# Editing a minibinder against chloramphenicol phosphotransferase

The starting design is a 90-residue minibinder that lays its second and third helices against chloramphenicol phosphotransferase from Hyphomonadaceae. Every structure and binding effect described here is computed rather than measured.

Target: MPAIVVLNGTSSAGKSSLARALQQAATRNLLHVQMDAFLGMQPRRLNNHPDAFVFRPVEGADPPEIAIETGAFCQQLLDGMRRSVKALADAGLDLVVDDVWLQGSEQQAYEALLREHTVHFVGVYASLEACEARERARGDRDLGQARWQHARVHVNARYDLEVDTTEATPAQAAEVIAKRFEL

Starting design: GKSFEELAEEYREKLKEAVEVREKAAAGDNLEKYKEEYYDLEEELKDLFLQMVEEAESEEQRKEIRKLQDEMFLDYIEWLRVVRKKYEEQ

Structure prediction before any mutation:
Amino acid sequence: MPAIVVLNGTSSAGKSSLARALQQAATRNLLHVQMDAFLGMQPRRLNNHPDAFVFRPVEGADPPEIAIETGAFCQQLLDGMRRSVKALADAGLDLVVDDVWLQGSEQQAYEALLREHTVHFVGVYASLEACEARERARGDRDLGQARWQHARVHVNARYDLEVDTTEATPAQAAEVIAKRFEL
Amino acid sequence: GKSFEELAEEYREKLKEAVEVREKAAAGDNLEKYKEEYYDLEEELKDLFLQMVEEAESEEQRKEIRKLQDEMFLDYIEWLRVVRKKYEEQ
């Protein structure tokens, strides 16, 4: 049976580094499915388009926060990503999925789509201070996103394992995951 | 390679260009053109940021990087407001 690991956490909690470290720690050939890769399929005219993936400043927030809103096209695209995870799993491929749960319904969608598979849900946490430092270090336009996401992406999630990357290296967190799920 | 001071000056010049693009977008009627230009400037600013980080040798230089990044972030917030307003007007 394929091994399927779904990582959820803020965009700056270190999920991509963790996924790559897990690929190295596992004996299985884990394929890294990234939400950002699917969002990157969109034509540039959809950047901040109301039908798609929109960054919005939170009015009155101090320090500044950037909220994420998803229009119907973006929701359709992300549903397509999760259906692609099912298709890959049905083909017998081992996966680590790098996702950010913005809507609150994503876990249920994975559970329904992957009901014939064993899926391991992993919560990836880091302190807000660590997340904000990583945002600044990247040099992206991503400042303020962790502050908005930090309180929101884990709400009502039910994880099989939680890892904290504040102090742990990606390799250390990956070894915990690989051991726990015999990867 | 460029010195930290040369990179910082290039960053300031590109930041001024980003402000000008935002102002044209706010005043004009060709949002998609200005979205393309702003996006390209964001990528150039990211590249300059990373080079400044690599070249920085003093705490004063690192504080300058932080200051410039904060200035760009404030402009980006205003950019997001301009884009939202333009779509609402359509």
């Amino acid at each position: 049976m394929p091994a399927i690991v779904v990582l959820n956490g803020t965009s700056s909690a270190g999920k991509s580094s963790l996924a790559r470290a897990l690929q190295q720690a596992a004996t299985r050939n884990l394929l890294h499915v990234q939400m950002d890769a699917f969002l990157g399929m969109q034509p540039r005219r959809l950047n901040n388009h109301p039908d798609a993936f929109v960054f919005r400043p939170v009015e009155g927030a101090d320090p500044p926060e950037i909220a994420i809103e998803t229009g119907a096209f973006c929701q359709q695209l992300l549903d397509g990503m999760r259906r692609s995870v099912k298709a890959l799993a049905d083909a017998g491929l081992d996966l680590v999925v790098d996702d950010v749960w913005l809507q609150g319904s994503e876990q249920q969608a994975y559970e329904a789509l992957l009901r014939e598979h064993t899926v391991h849900f992993v919560g990836v946490y880091a302190s807000l201070e660590a997340c904000e430092a990583r945002e600044r270090a990247r040099g992206d336009r991503d400042l303020g996103q962790a502050r908005w996401q930090h309180a929101r992406v884990h709400v009502n999630a039910r994880y099989d394992l939680e890892v904290d990357t504040t102090e742990a290296t990606p390799a250390q967190a990956a070894e915990v995951i690989a051991k726990r799920f015999e990867l | 390679g460029k010195s930290f001071e040369e990179l910082a000056e290039e960053y300031r010049e590109k930041l001024k260009e980003a402000v000008e693009v935002r102002e044209k977008a706010a005043a004009g009627d060709n949002l998609e053109k200005y979205k393309e230009e702003y996006y390209d400037l964001e990528e150039e600013l990211k590249d300059l940021f990373l080079q400044m980080v690599e070249e920085a040798e003093s705490e004063e230089q690192r504080k300058e990087i932080r200051k410039l990044q904060d200035e760009m972030f404030l402009d980006y917030i205003e950019w997001l407001r301009v884009v939202r307003k333009k779509y609402e007007e359509q």

On binder helix 2, E36 and D40 form salt bridges with target R44, E42 with target R141, and K46 with target D140. On helix 3, F73, I77 and L80 cover a nonpolar patch made of target F55, P57, P64, I66 and L143, while D70 pairs with target R136 and R81 with target E59.

Each round edits the parent sequence, meaning the best binder design so far.

## Round 1: L to I at position 80, R to K at position 81

In which direction, if any, does predicted binding move?

Result: Downward; it deteriorates. On helix 3, I80 still rests against target F55 and P57, but the shorter K81 loses the salt bridge to target E59. Keeping the positive charge is apparently not enough, although either edit could be responsible.

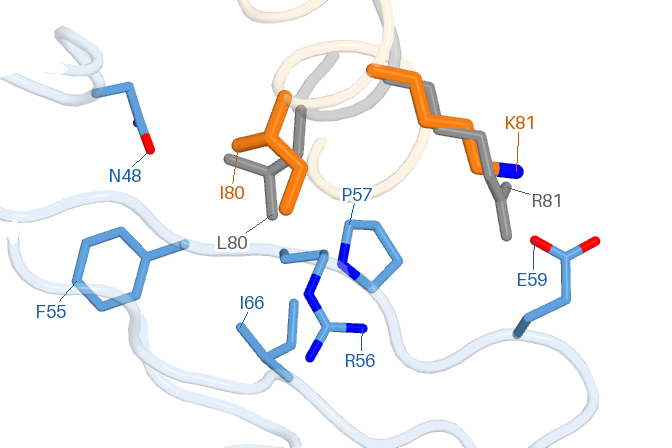
L to I at position 80 and R to K at position 81 near target F55, P57 and E59, with old side chains gray, new ones orange and target residues blue. Only one of the repeated predictions is pictured each time, with dashes for its possible hydrogen bonds; the text follows the consensus of the predictions, so the two can differ.

## Round 2: E to D at position 36, Y to W at position 39

Does this variant represent a predicted improvement in binding?

Result: No; it is about level, and the parent sequence stays. On helix 2, D36 preserves the salt bridge to target R44, while the larger W39 touches both R44 and N47 of the target. The broader contact brings no evident gain.

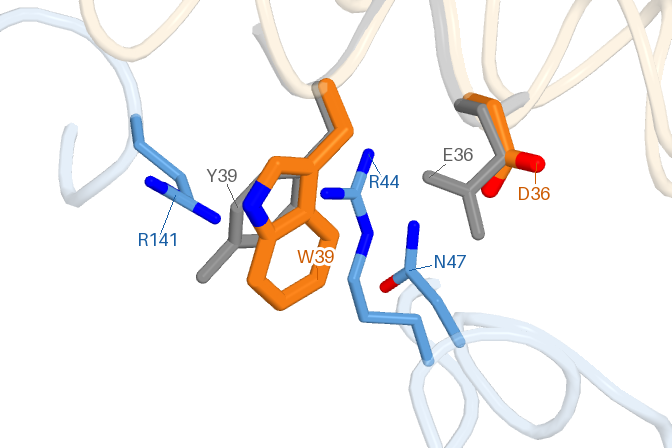
E to D at position 36 and Y to W at position 39, beside target R44 and N47.

## Round 3: I to V at position 77, R to Y at position 81, Y to N at position 87

Are these edits expected to make a better binder?

Result: No, a far worse one. The original helix 3 residues touch target P57, P64, E59, H49 and P50. Smaller side chains and a lost charge may undermine that stretch, but the variant cannot be placed reliably, so its contacts are unknown.

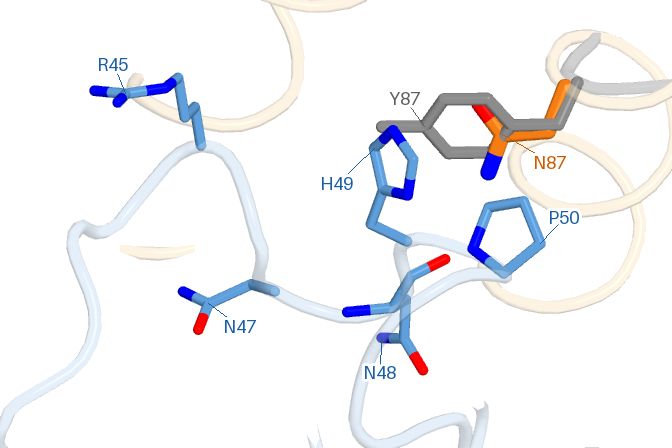
Y to N at position 87, overlaid on the earlier pose near target H49 and P50.

## Round 4: K to H at position 46, F to W at position 73

Which way, if either, does modelled binding shift?

Result: Downward; it weakens. H46 stays against target G139 and D140 but lacks the salt bridge, as expected of a mostly neutral side chain. W73 gains a hydrogen bond to the backbone of target L143 and leaves target I66. Lost charge, added bulk or both could explain the decline.

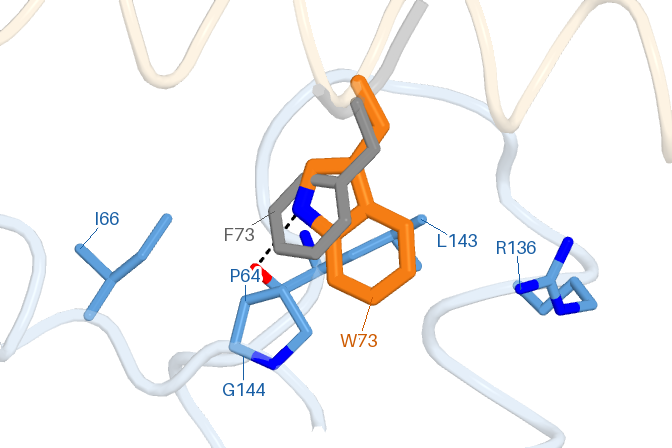
F to W at position 73, among target P64, I66 and L143.

## Round 5: I to P at position 77, V to A at position 83

Is this variant an improvement in computed binding?

Result: No, a large regression, with no dependable pose. In the parent sequence, I77 lies against target P57 and P64, while V83 only grazes target N48. Proline interrupts helical hydrogen bonding, so distortion of helix 3 is a plausible cause.

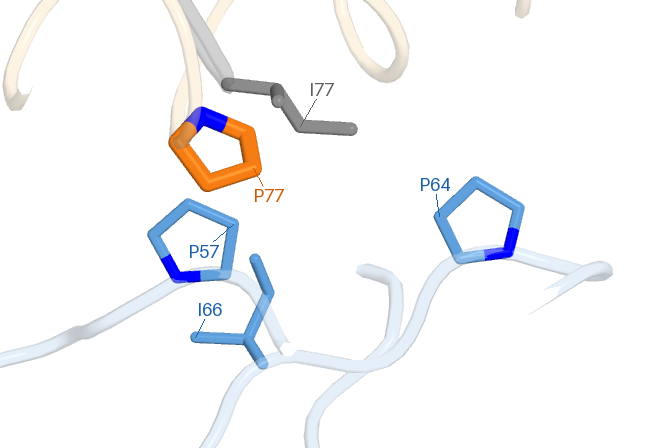
I to P at position 77, overlaid on the earlier pose near target P57, P64 and I66.

## Round 6: K to Q at position 35, R to N at position 84

Does this pair make a better binder in the predictions?

Result: No, it is much the same, and neither edit is kept. Q35 holds the hydrogen bond to the backbone of target N47 but drops the one to target R45. N84 removes a positive charge beside target R56 and bonds to the backbone of target F55. Loss and gain may cancel.

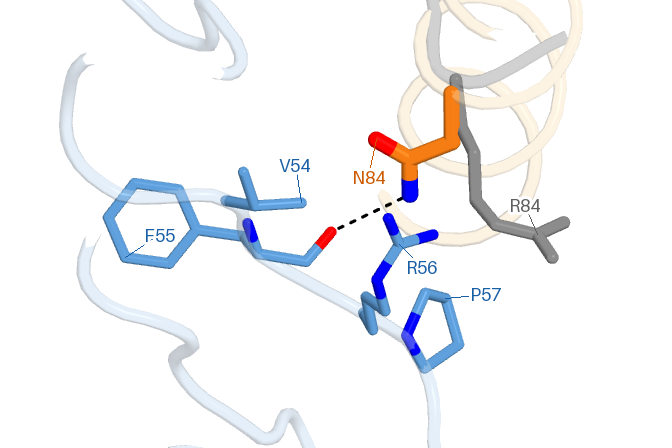
R to N at position 84, beside target F55 and R56.

## Round 7: K to R at position 46, V to D at position 83

What is the direction of any predicted change in binding?

Result: Downward; binding deteriorates. R46 remains positive yet loses the salt bridge to target D140, suggesting that geometry matters as well as charge. D83 turns a glancing contact with target N48 into a hydrogen bond, which does not rescue the pair.

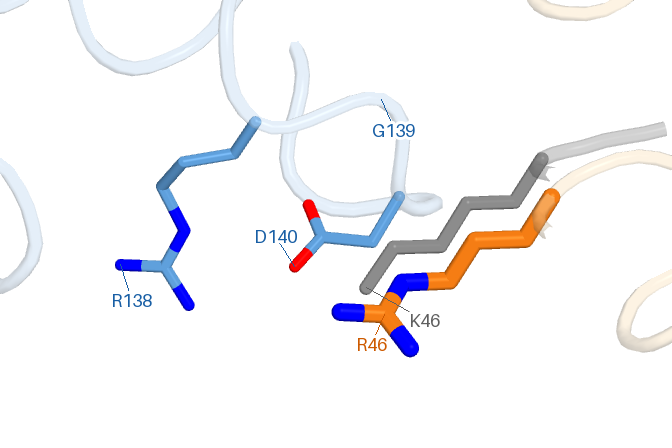
K to R at position 46, beside target G139 and D140.

## Round 8: E to Q at position 42, R to N at position 81

Does this variant improve modelled binding?

Result: No, it is a regression. Two neutral amides replace charged residues, removing the salt bridges to target R141 and E59. Q42 now only brushes target R141, and N81 scarcely reaches target P57. The two losses cannot be weighed separately.

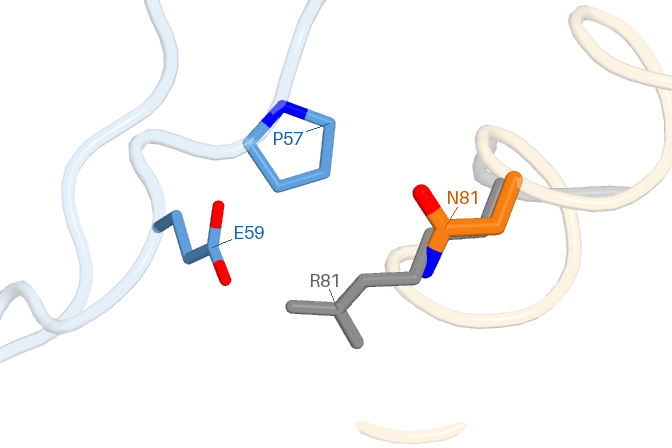
R to N at position 81, near target P57 and E59.

## Round 9: D to Q at position 70, F to H at position 73

Is a better binder predicted from these edits?

Result: No, a worse one. Q70 gives up the salt bridge to target R136 and finds no lasting partner. The more polar H73 keeps target P64 and L143 but loses target I66. Both changes could loosen this part of helix 3.

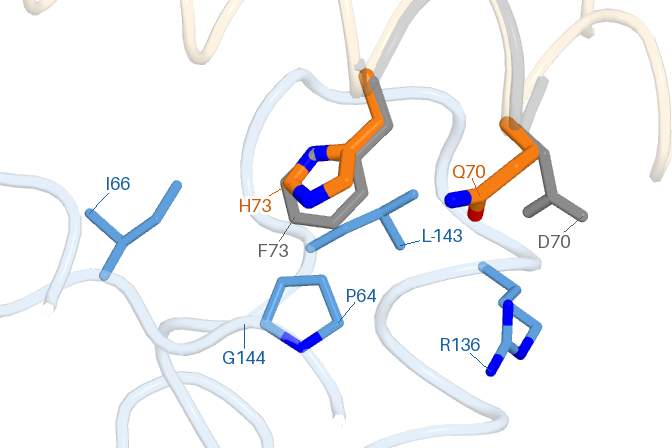
D to Q at position 70 and F to H at position 73, near target P64, R136 and L143.

## Round 10: L to H at position 50, F to A at position 73

In which direction, if any, does computed binding move?

Result: Upward; it improves, and this variant becomes the parent sequence. Where L50 hardly reaches the target, H50 lies against target R138 and hydrogen bonds to its backbone. The small A73 keeps only target L143, while binder M72 gains contact with target R141 and binder Y76 with target I66. The new bond, the freed space or both may help.

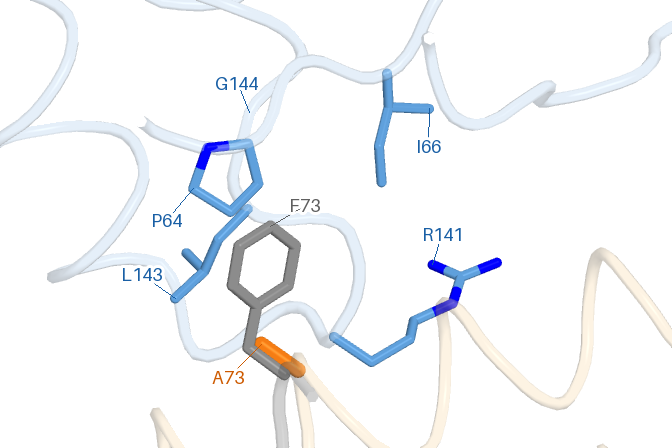
F to A at position 73, near target I66, R141 and L143.

## Round 11: E to D at position 32, E to D at position 42, A to E at position 73

Does this variant represent a gain in predicted binding?

Result: No, a regression. D32 remains peripheral, and D42 and E73 both form salt bridges with target R141. However, binder K46 loses its bridge to target D140, and binder Q69 a hydrogen bond to target R136. Extra pairing at one spot may come at its neighbours' expense.

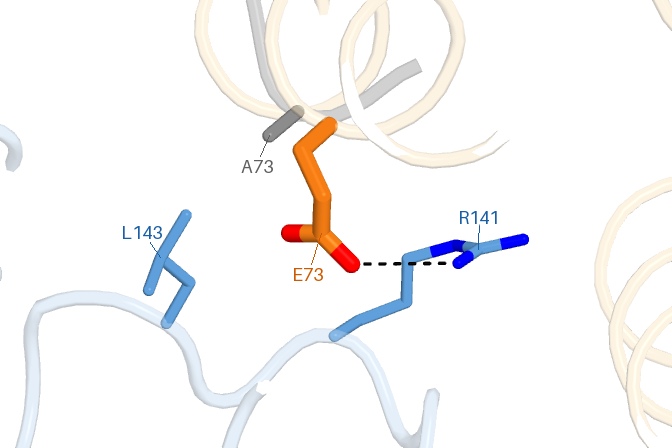
A to E at position 73, beside target R141 and L143.

## Round 12: M to A at position 72, I to R at position 77

Do these edits make a better binder, as modelled?

Result: Yes, they do, and both join the parent sequence. I77 touches only target P57 by this stage, whereas the longer R77 also reaches target P64. A72 still contacts target R141, which gains packing and a hydrogen bond from binder Y38. Trimming methionine may make room for this, though neither edit is tested alone.

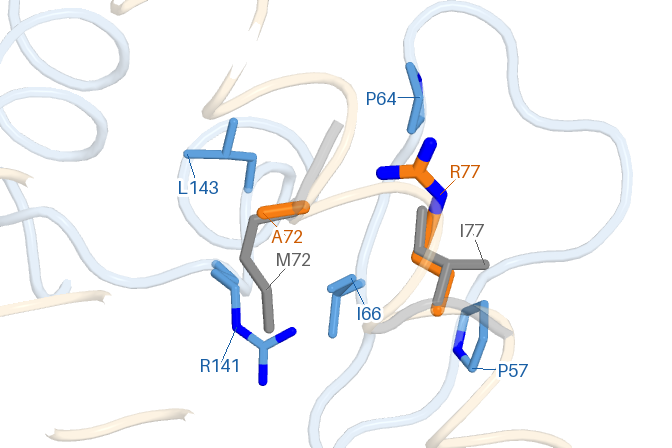
M to A at position 72 and I to R at position 77, near target P57, P64 and R141.

## Round 13: D to L at position 40, E to D at position 42

Which way, if either, does predicted binding go?

Result: Steeply downward. The binder adopts a different pose, in which position 40 no longer pairs with target R44 and position 42 leaves target R141. Leucine cannot balance arginine's charge, so the edits may remove an anchor for helix 2.

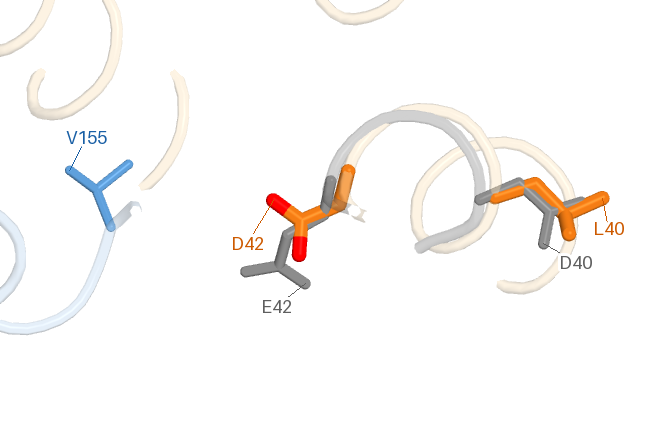
D to L at position 40 and E to D at position 42 near target V155, with the old binder overlaid on the new pose.

## Round 14: E to G at position 42, A to D at position 72

Is this variant an improvement in modelled binding?

Result: No, a severe regression. Both original residues lie against target R141, and the variant has no trustworthy pose to compare. Glycine can destabilize a helix, and aspartate may fit poorly in a close packing site even beside arginine, but contacts cannot confirm either explanation.

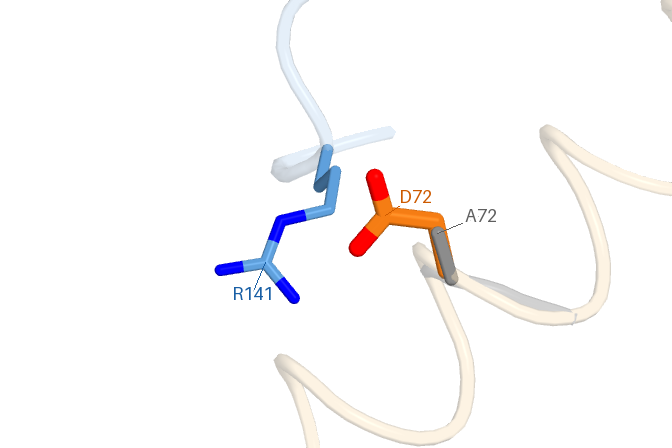
A to D at position 72, overlaid on the earlier pose beside target R141.

## Round 15: L to D at position 45, Y to S at position 87

Is this pair expected to make a better binder?

Result: No, a much worse one. The pose changes: position 45 trades its packing against target R141 for a faint touch on target N156, and S87 loses tyrosine's hold on target H49 and P50. Short polar side chains probably cannot replace those packing surfaces.

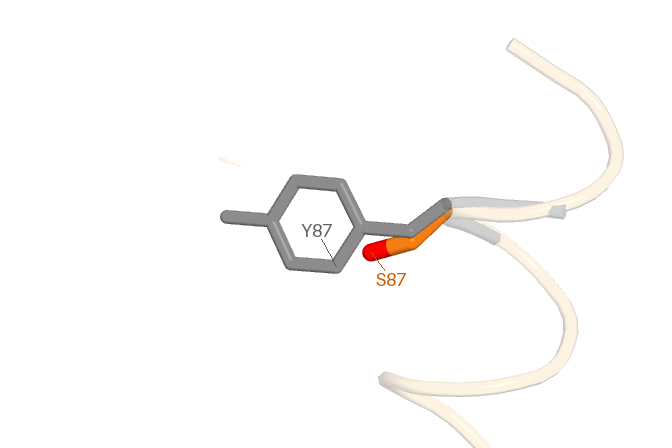
Y to S at position 87, with the old binder overlaid on the new pose and no target residue near enough to draw.

## Round 16: L to I at position 45, A to M at position 72, A to F at position 73

What is the direction of any change in computed binding?

Result: Downward; it deteriorates. F73 touches target R141 as well as L143, but positions 45 and 72 and binder Y38 all lose that arginine. Binder H50 also stops packing against target R138. Restored bulk may crowd the site, though the branched I45 could contribute.

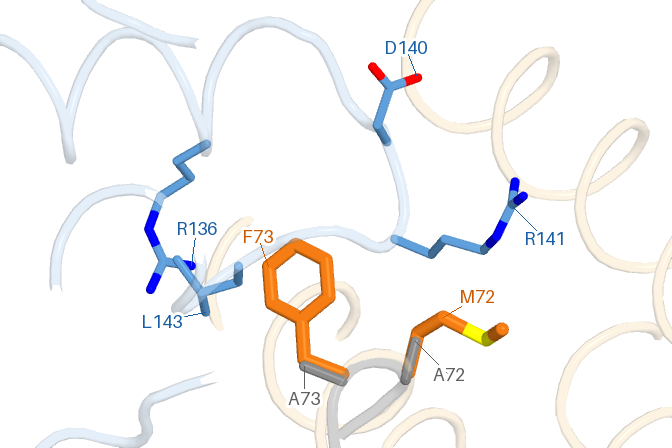
A to M at position 72 and A to F at position 73, near target R141 and L143.

## Round 17: A to K at position 27, E to G at position 42, R to N at position 84

Does this variant represent a predicted improvement in binding?

Result: Yes, an improvement, and all three edits enter the parent sequence. N84 again replaces a like-charge encounter with target R56 by a hydrogen bond to the backbone of target F55, and now binder E88 pairs with target R56. Position 27, on helix 1, stays off the interface, and G42 largely releases target R141.

The contacts point toward N84 without isolating it. Glycine is tolerated here, which casts more suspicion on D72 in round 14.

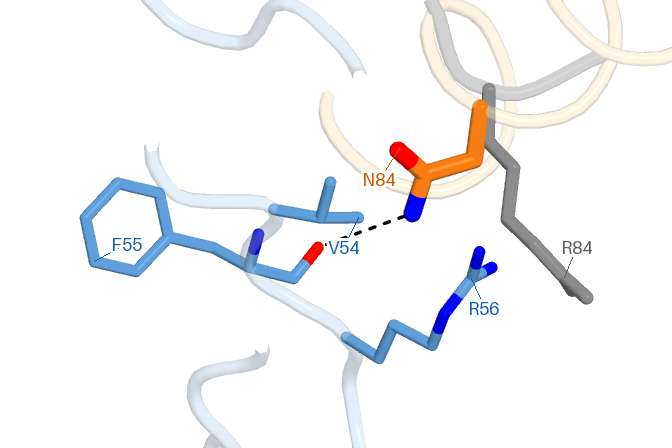
R to N at position 84, beside target V54, F55 and R56.

## Round 18: Y to D at position 38, R to Q at position 66

Do the predictions make this variant a better binder?

Result: No, it is about the same, and the parent sequence stays. D38 exchanges tyrosine's packing against target R141 for a salt bridge. Q66 removes a like charge near target R136 but also most of that contact. Each trade may be roughly even.

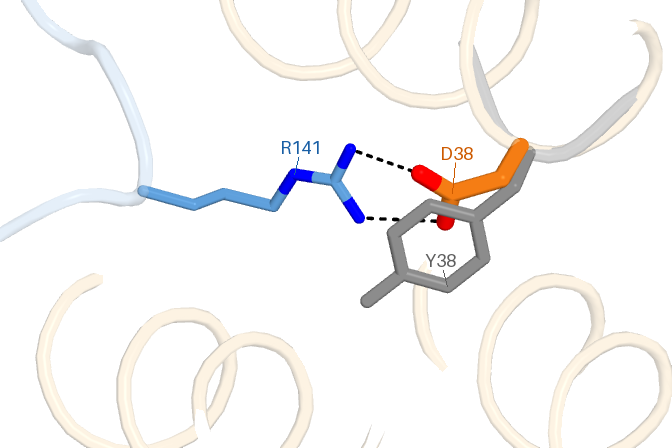
Y to D at position 38, beside target R141.

## The final design

The best design comes from round 17 and carries the edits of rounds 10, 12 and 17. It is predicted to bind far better than the starting design, with a confidently modelled interface.

Final sequence: GKSFEELAEEYREKLKEAVEVREKAAKGDNLEKYKEEYYDLGEELKDLFHQMVEEAESEEQRKEIRKLQDEAALDYREWLRVVNKKYEEQ

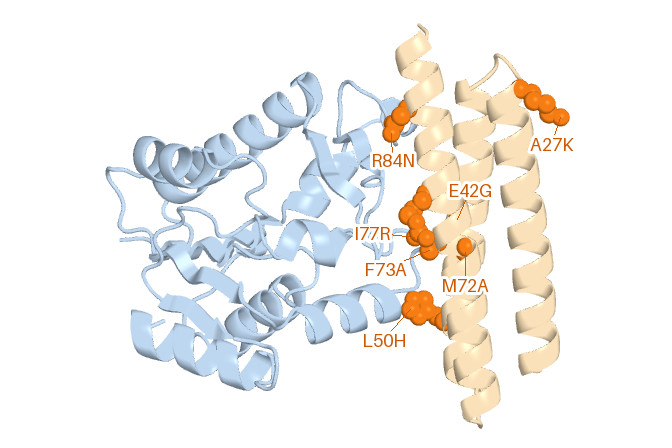
The final complex, with the target pale blue, the binder pale orange and side chains that differ from the start as orange spheres.

## What this target wants from a binder

The predictions favor matched charges around this arginine-rich site: binder acids at 36 and 40 for target R44, D70 for target R136 and E88 for target R56. They also favor binder K46 for target D140 and R81 for target E59, where even swaps between lysine and arginine lose the salt bridge.

Around target R141 and L143, the favored binder has small residues at 72 and 73, with L45, Y76 and either tyrosine or aspartate at 38. Long or bulky side chains at 77, 80 and 87 cover the target's prolines, while polar K35, H50, Q69 and N84 hydrogen bond to its backbone.

The predictions disfavor variants with proline at 77, aspartate at 45 or 72, leucine at 40, renewed bulk at 72 and 73, or a small polar residue at 87. Because every round combines edits, these preferences at single positions remain inferences.